# Minibinder design review: a Caldilineaceae PqqD family protein

The target is a PqqD family protein from unclassified Caldilineaceae. Its binding site spans several strands and the helices beside them.

Target sequence: MASKPKIHLATRVQQSPNPIATSPVDEDLMMFSQERNSYFALKGPARAIWERIAQPIVVEQLCEELTAEFDDVDIDECQRDVIAFLTELQDEGLIRLID

Starting minibinder, 92 residues: SNDPGVLSARQLLEVLQLLIKRLSKKATKKSQKKKIKKSKKQAEKLEELVKNQKPEDEESNAEIAKKIIKEVLKALDDVEGKPPWITKIPVN

The two are predicted to dock like this:
């Protein structure tokens, strides 16, 4: 089984180009991927991240934008949580890495 | 542009019903089973609202969809405790 590239602070990410239907409510988001034949529930910070990666962005810059938007967010903790979440999205084929 | 559309109330009701079915199999505690029973009752009410939707009543349809999404999120919170940032709900 082929290994996938690991996500780190210098990685550039973007939403997969595959169509995804969405329904936002408050801070959260429901998504459907026909490719995965699956629904996804994105809670709080996940939706903010998803929306910011509609265009390519470097992980480190993404975290800087999130800490500026949300109060009392430690940058090191933000980076760890964002990388873990993006890795989950990568596992589900919902994002792509941009050279 | 990546604007793939909006989930319909019927699709969101499907999510709720799939989630309740999966959580019912997963629940082992009496408190979890009690919360799932409440979610099933709410899902029945929401199913009637979806069944009686009028396509031209866009505002009412949006409110029904919002109620269904909130019940999905509540069911996740009730049974899984602190839910993860992303939860996958497969159709099959």
């Amino acid at each position: 089984m082929a290994s996938k590239p690991k996500i780190h602070l210098a990685t550039r990410v973007q939403q997969s180009p595959n169509p995804i239907a969405t329904s936002p409510v408050d801070e959260d988001l429901m998504m459907f991927s026909q490719e995965r034949n699956s629904y996804f529930a994105l809670k709080g910070p996940a939706r903010a991240i998803w929306e910011r990666i509609a265009q390519p962005i470097v992980v480190e810059q993404l975290c800087e934008e999130l800490t500026a938007e949300f109060d009392d967010v430690d940058i090191d903790e933000c980076q760890r949580d964002v990388i873990a979440f993006l890795t989950e999205l990568q596992d589900e084929g919902l994002i792509r890495l941009i050279d | 542009s990546n604007d793939p559309g909006v989930l319909s109330a019927r699709q969101l009701l499907e999510v709720l019903q799939l989630l309740i079915k999966r959580l019912s199999k997963k629940a082992t505690k009496k408190s979890q089973k009690k919360k799932i029973k409440k979610s099933k009752k709410q899902a029945e009410k929401l199913e009637e609202l979806v069944k009686n939707q009028k396509p031209e009543d866009e505002e009412s349809n949006a409110e029904i969809a919002k109620k269904i999404i909130k019940e999905v999120l509540k069911a996740l919170d009730d049974v899984e405790g602190k839910p993860p940032w992303i939860t996958k709900i497969p159709v099959n």

The binder's N-terminal loop and helices 1 and 3 cover the target's strands around Thr22, Met30 and Tyr39. Its C-terminal segment pairs with the target backbone from Asn37 to Lys43 and reaches the helix bearing target Phe85.

Nothing here is measured in a lab: structures and outcomes alike are computed predictions. Each round makes a mutation in the baseline, the best design so far.

## The paired strand, N-terminus and helix 1

Round 1 introduces I86F, and what we see is steady predicted binding. Binder Ile86, in the paired strand, rests against target Phe40, Leu42, Phe85 and Glu88. Phenylalanine keeps these contacts and extends to target Leu89, Glu92 and Leu94. The largely hydrophobic patch seems to have room for a ring without rewarding it, and Ile86 stays.

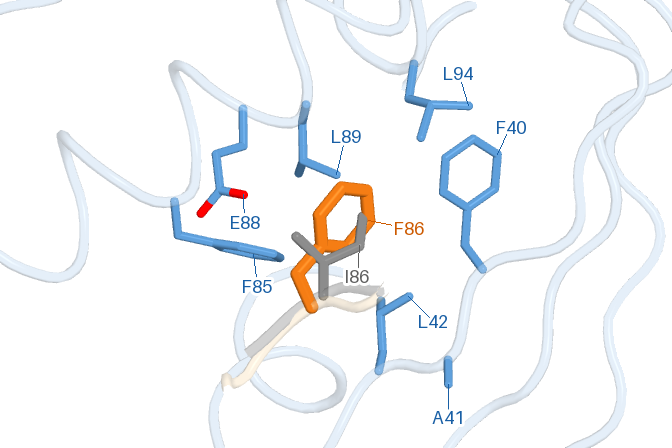
I86F, with the old side chain in gray, the new one in orange, and target residues including Phe40, Leu42 and Phe85 in blue. The close-ups each come from a single predicted structure, whose polar contacts are dashed; a bond that most other predictions lack is treated as absent in the text.

In round 2, modelled binding after N2E moves neither up nor down. Neither asparagine nor glutamate makes lasting target contact from this spot in the binder's N-terminal loop, and the baseline stands.

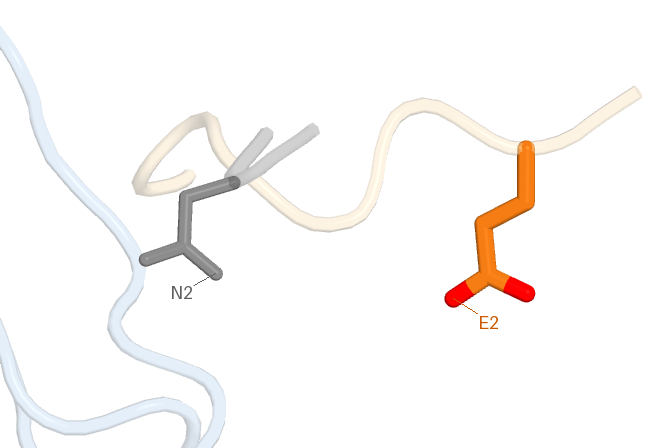
N2E, with the old binder laid onto the new pose and no target residue close enough to draw.

When round 3 puts E14A into the baseline, predicted binding holds steady. Binder Glu14, in helix 1, lies against target Tyr39 and hydrogen bonds to it. Alanine gives up both interactions, which suggests they are dispensable, but it is not adopted.

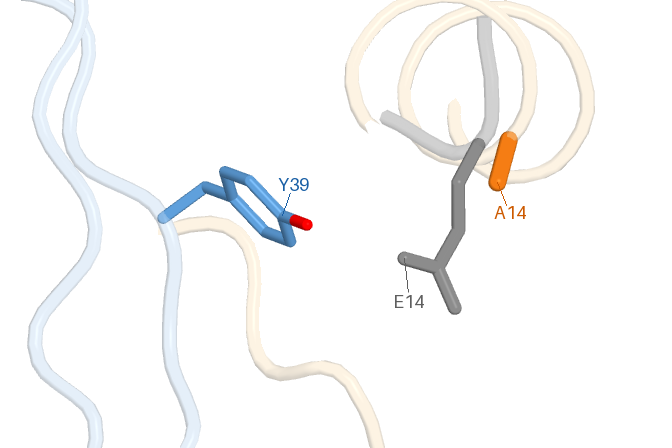
E14A beside target Tyr39.

## The loops at either end

Following L7E in round 4, the binder is expected to bind about as tightly as the baseline. Its loop residue Leu7 touches target Ala21, Thr22, Ser23, Met30 and Met31, with a backbone hydrogen bond to Thr22. Glutamate only grazes Ser23. Binder Val6 settles against target Ala21 and Thr22, so the loop may compensate by rearranging. Leu7 stays.

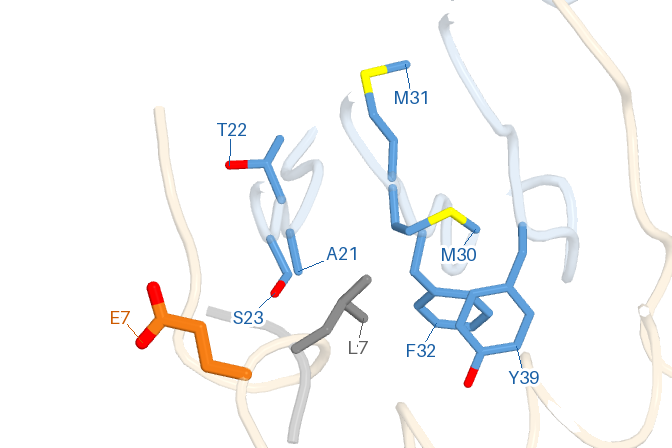
L7E among target residues including Ala21, Thr22, Ser23 and Met30.

If we introduce W85F in round 5, the prediction is looser binding. Binder Trp85, just before the paired strand, nestles against Pro45, Ile49, Asp81 and Phe85 in the target's helices. Phenylalanine keeps the backbone hydrogen bond to target Lys43 but loses Pro45 and Ile49. The smaller ring probably cannot span this surface, and tryptophan is retained.

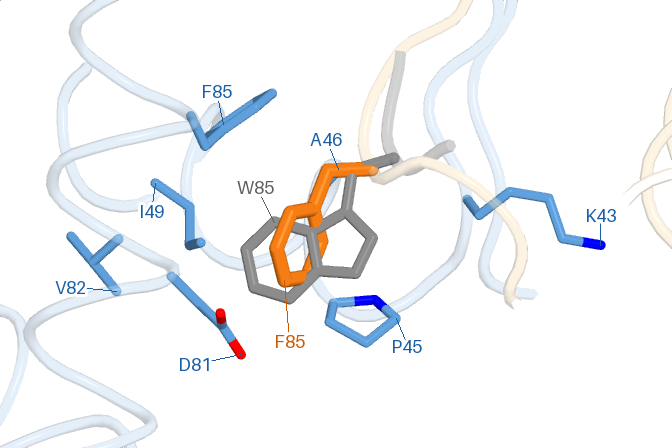
W85F with target residues including Lys43, Pro45, Ile49, Asp81 and Phe85.

Per the model, binding after L7D in round 6 stays level with the baseline. Aspartate trades leucine's packing and backbone bond for a hydrogen bond to target Ser23. Binder Val6 again gains contacts, now with target Ala21, Met31 and Phe32, which supports the idea of an adaptable loop. The baseline is unchanged.

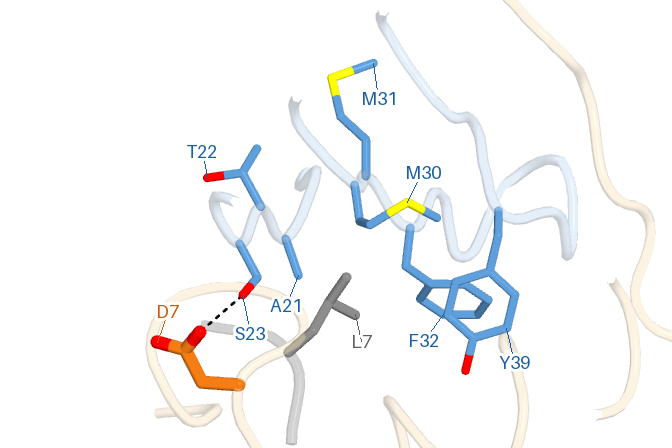
L7D near target residues including Ala21, Ser23, Met31 and Phe32.

## Helix 3 and the loop beyond it

When L76A enters the baseline in round 7, predicted binding declines sharply. Binder Leu76, in helix 3, only brushes target Ala41, and alanine has no stable target contact. Along the same helix, Lys66 loses target Val25 and Ile69 loses target Ser23. Leucine's bulk may therefore support the binder's fold or the placement of this helix. It stays.

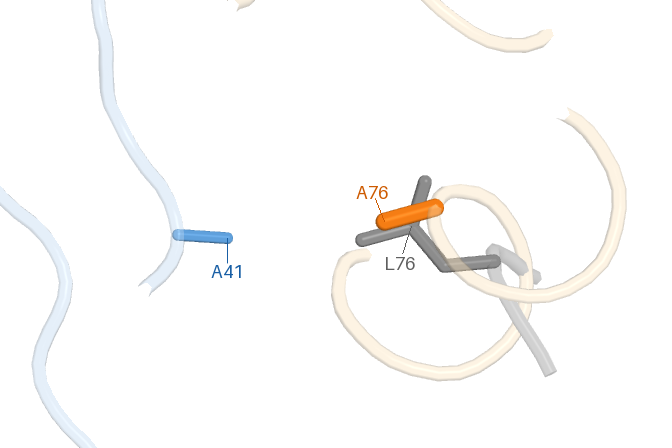
L76A beside target Ala41.

Following I69A in round 8, the binder is predicted to bind more tightly. Its Ile69, in helix 3, presses against target Ser23, Val25 and Met30, which alanine only skims. Elsewhere, binder Gln11 gains a hydrogen bond to target Tyr39 involving the backbone, and binder Leu12 and Leu73 meet target Ser23 and Val25 respectively, although binder Lys66 leaves Val25. A smaller side chain may let both helices seat better. I69A joins the baseline.

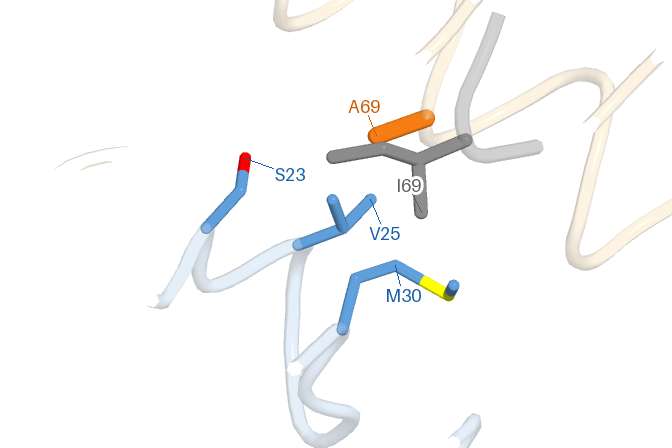
I69A facing target Ser23, Val25 and Met30.

If we add K82E in round 9, we see tighter predicted binding. Neither side chain holds a target contact from this position in the loop after helix 3, so contacts do not explain the gain. A longer-range charge effect is possible. K82E is carried forward with I69A.

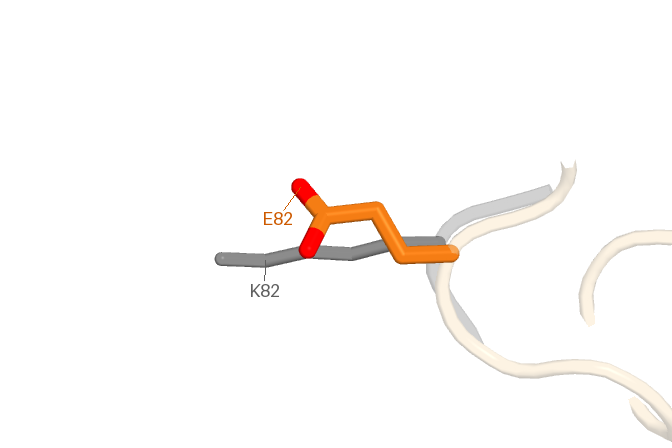
K82E, with no target residue near enough to show.

## The paired strand and the scaffold around it

In round 10, modelled binding after T87V moves downward. Valine preserves the strand's backbone hydrogen bond to target Ala41, but binder Leu73 loses touch with target Met30 and Lys43. Valine is nearly threonine's shape, so the missing hydroxyl may matter to local structure. Thr87 stays.

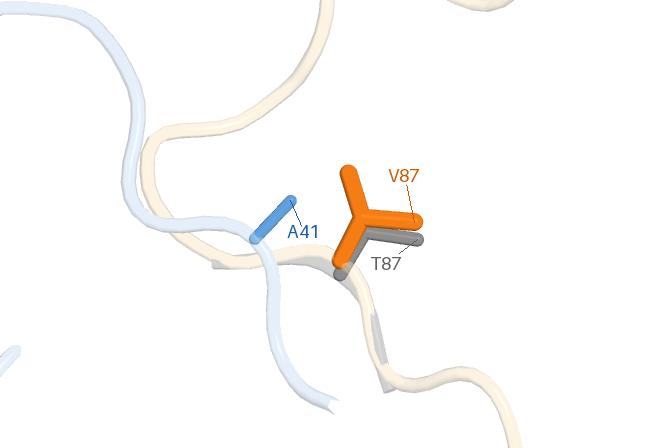
T87V beside target Ala41.

When round 11 brings in Q42E, predicted binding improves. This position in binder helix 2 has no persistent target contact before or after. Binder Leu7 gains a hydrogen bond to target Ser23 and contact with Phe32, while leaving Met31 and Tyr39. Glutamate might stabilize the lysine-rich helix 2, though the contacts show no direct cause. The baseline becomes Q42E/I69A/K82E.

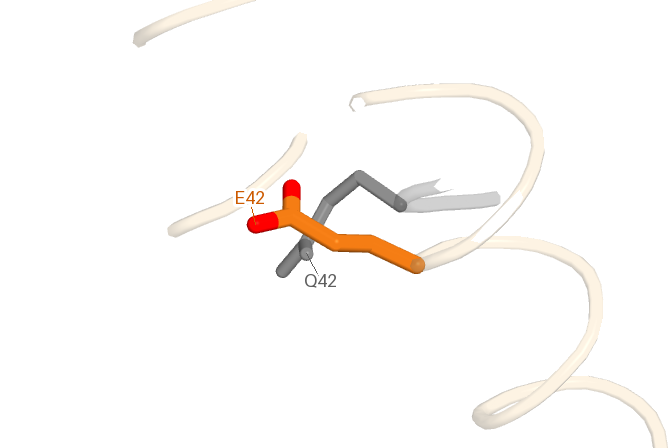
Q42E, with the old binder overlaid on the new pose and no target residue within drawing range.

Following I86V in round 12, the binder is expected to hold the target about as tightly as before. Valine keeps the strand's contacts with target Phe40, Leu42, Phe85 and Glu88. Together with I86F, this suggests latitude in hydrophobic size here. Ile86 remains.

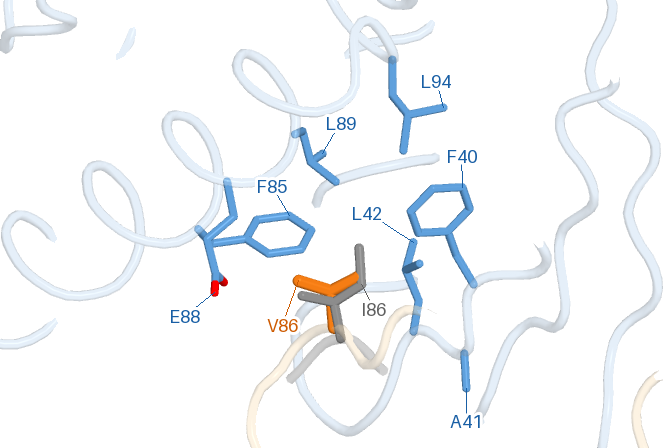
I86V among target residues including Phe40, Leu42, Phe85 and Glu88.

Round 13 introduces V6I, and the prediction is steady binding. Both side chains sit lightly against target Ala21, Thr22 and Ser23 from the N-terminal loop. The extra carbon finds no new partner and is not kept.

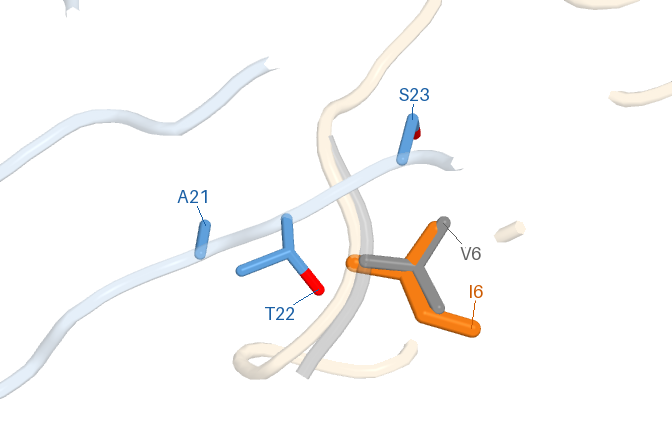
V6I alongside target Ala21, Thr22 and Ser23.

Round 14 repeats T87V, now with Q42E present, and modelled binding moves steeply downward. The backbone bond to target Ala41 again survives. Despite some new packing around target Met30 and Met31, binder Leu7 loses its hydrogen bond to target Ser23, and binder Lys70 its salt bridge to target Asp26. These losses differ from those in round 10, leaving the mechanism uncertain. Thr87 is retained.

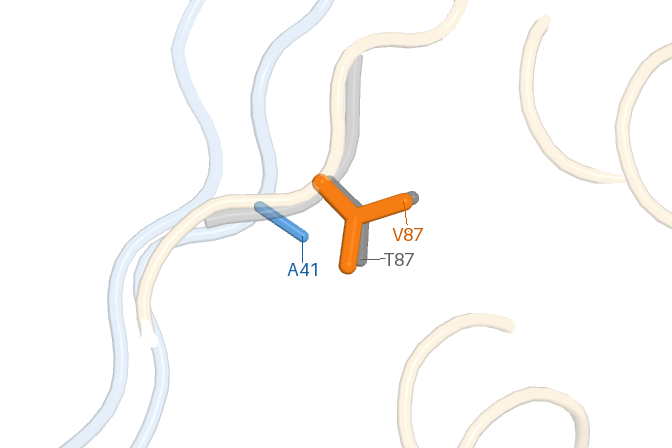
T87V with target Ala41.

## The edge from target Pro19 to Asp26

When K70A is introduced in round 15, predicted binding holds steady. Alanine in helix 3 still touches target Asp26 but cannot form lysine's salt bridge. That bridge appears to contribute little, so its loss alone is unlikely to explain round 14. The baseline keeps Lys70.

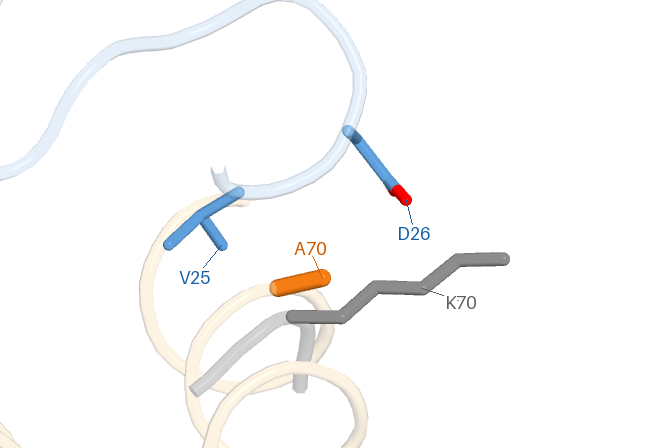
K70A near target Val25 and Asp26.

Following G5F in round 16, the binder is predicted to bind less tightly. Its loop residue Gly5 makes a backbone hydrogen bond with target Thr22, which phenylalanine gives up to lean on target Pro19. Hydrogen bonds from binder Leu7 to target Ser23 and binder Gln11 to target Tyr39 also disappear. Glycine probably permits a close approach that the ring prevents, and it stays.

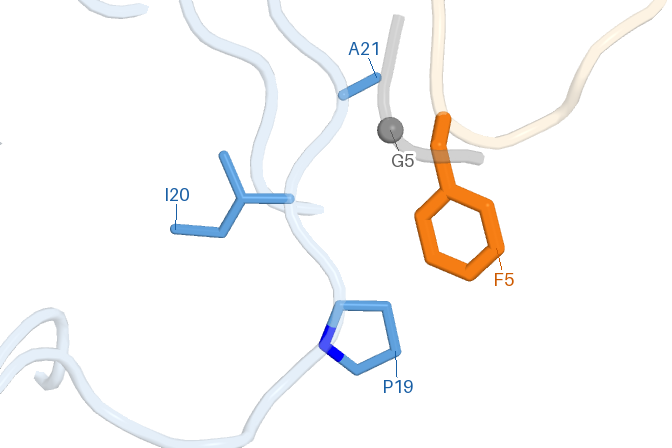
G5F beside target Pro19, Ile20 and Ala21.

If we introduce P4V in round 17, we see looser predicted binding. Proline and valine both make only glancing contact with target Ile20 and Ala21, so contacts offer no explanation. Proline's rigid ring may help shape the binder's loop. Pro4 is kept.

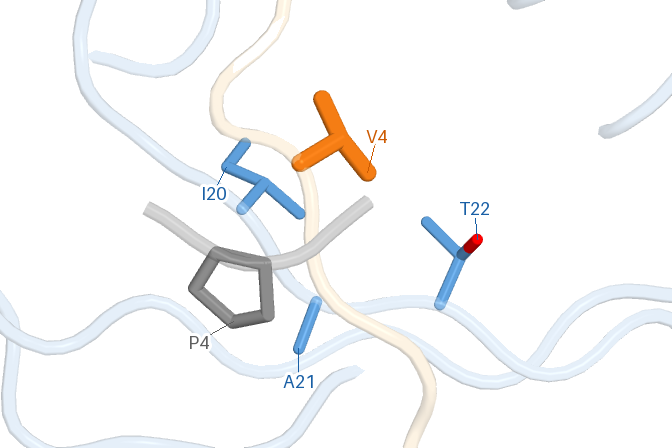
P4V near target Ile20, Ala21 and Thr22.

## The whole interface

The best design is Q42E/I69A/K82E. Its predicted binding is far better than that of the starting design, and its interface is modelled with confidence.

Final sequence: SNDPGVLSARQLLEVLQLLIKRLSKKATKKSQKKKIKKSKKEAEKLEELVKNQKPEDEESNAEIAKKIAKEVLKALDDVEGEPPWITKIPVN

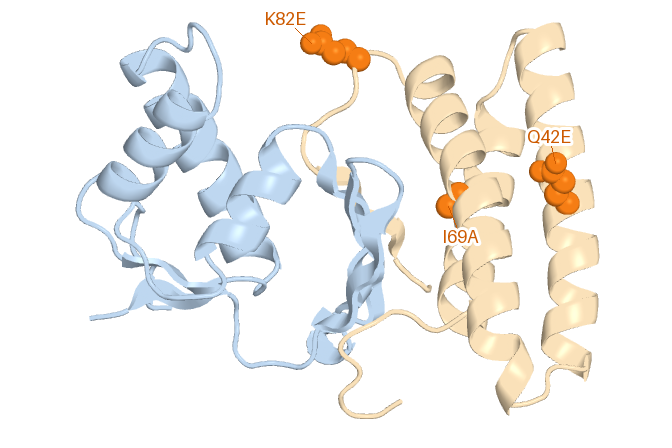
The final complex, with the target in pale blue, the binder in pale orange and the Q42E/I69A/K82E side chains as orange spheres.

The predictions favor a binder whose Trp85, Thr87, Ile89 and Val91 pair with the target backbone from Asn37 to Lys43. They prefer tryptophan's broad ring at binder position 85 and threonine at 87, while 86 accepts hydrophobic side chains from valine to phenylalanine. In helix 3, they favor a small residue at 69, facing target Val25 and Met30, and leucine's bulk at 76. They also favor Pro4 and Gly5 in the N-terminal loop, and glutamate at 42 and 82, outside direct contact.

Binder positions 2, 6, 7, 14 and 70 tolerate the mutations tried, each made alone, without predicted gain. The predictions argue against shrinking Trp85 or Leu76, swapping Thr87 or Pro4 for valine, or putting a bulky ring in place of Gly5.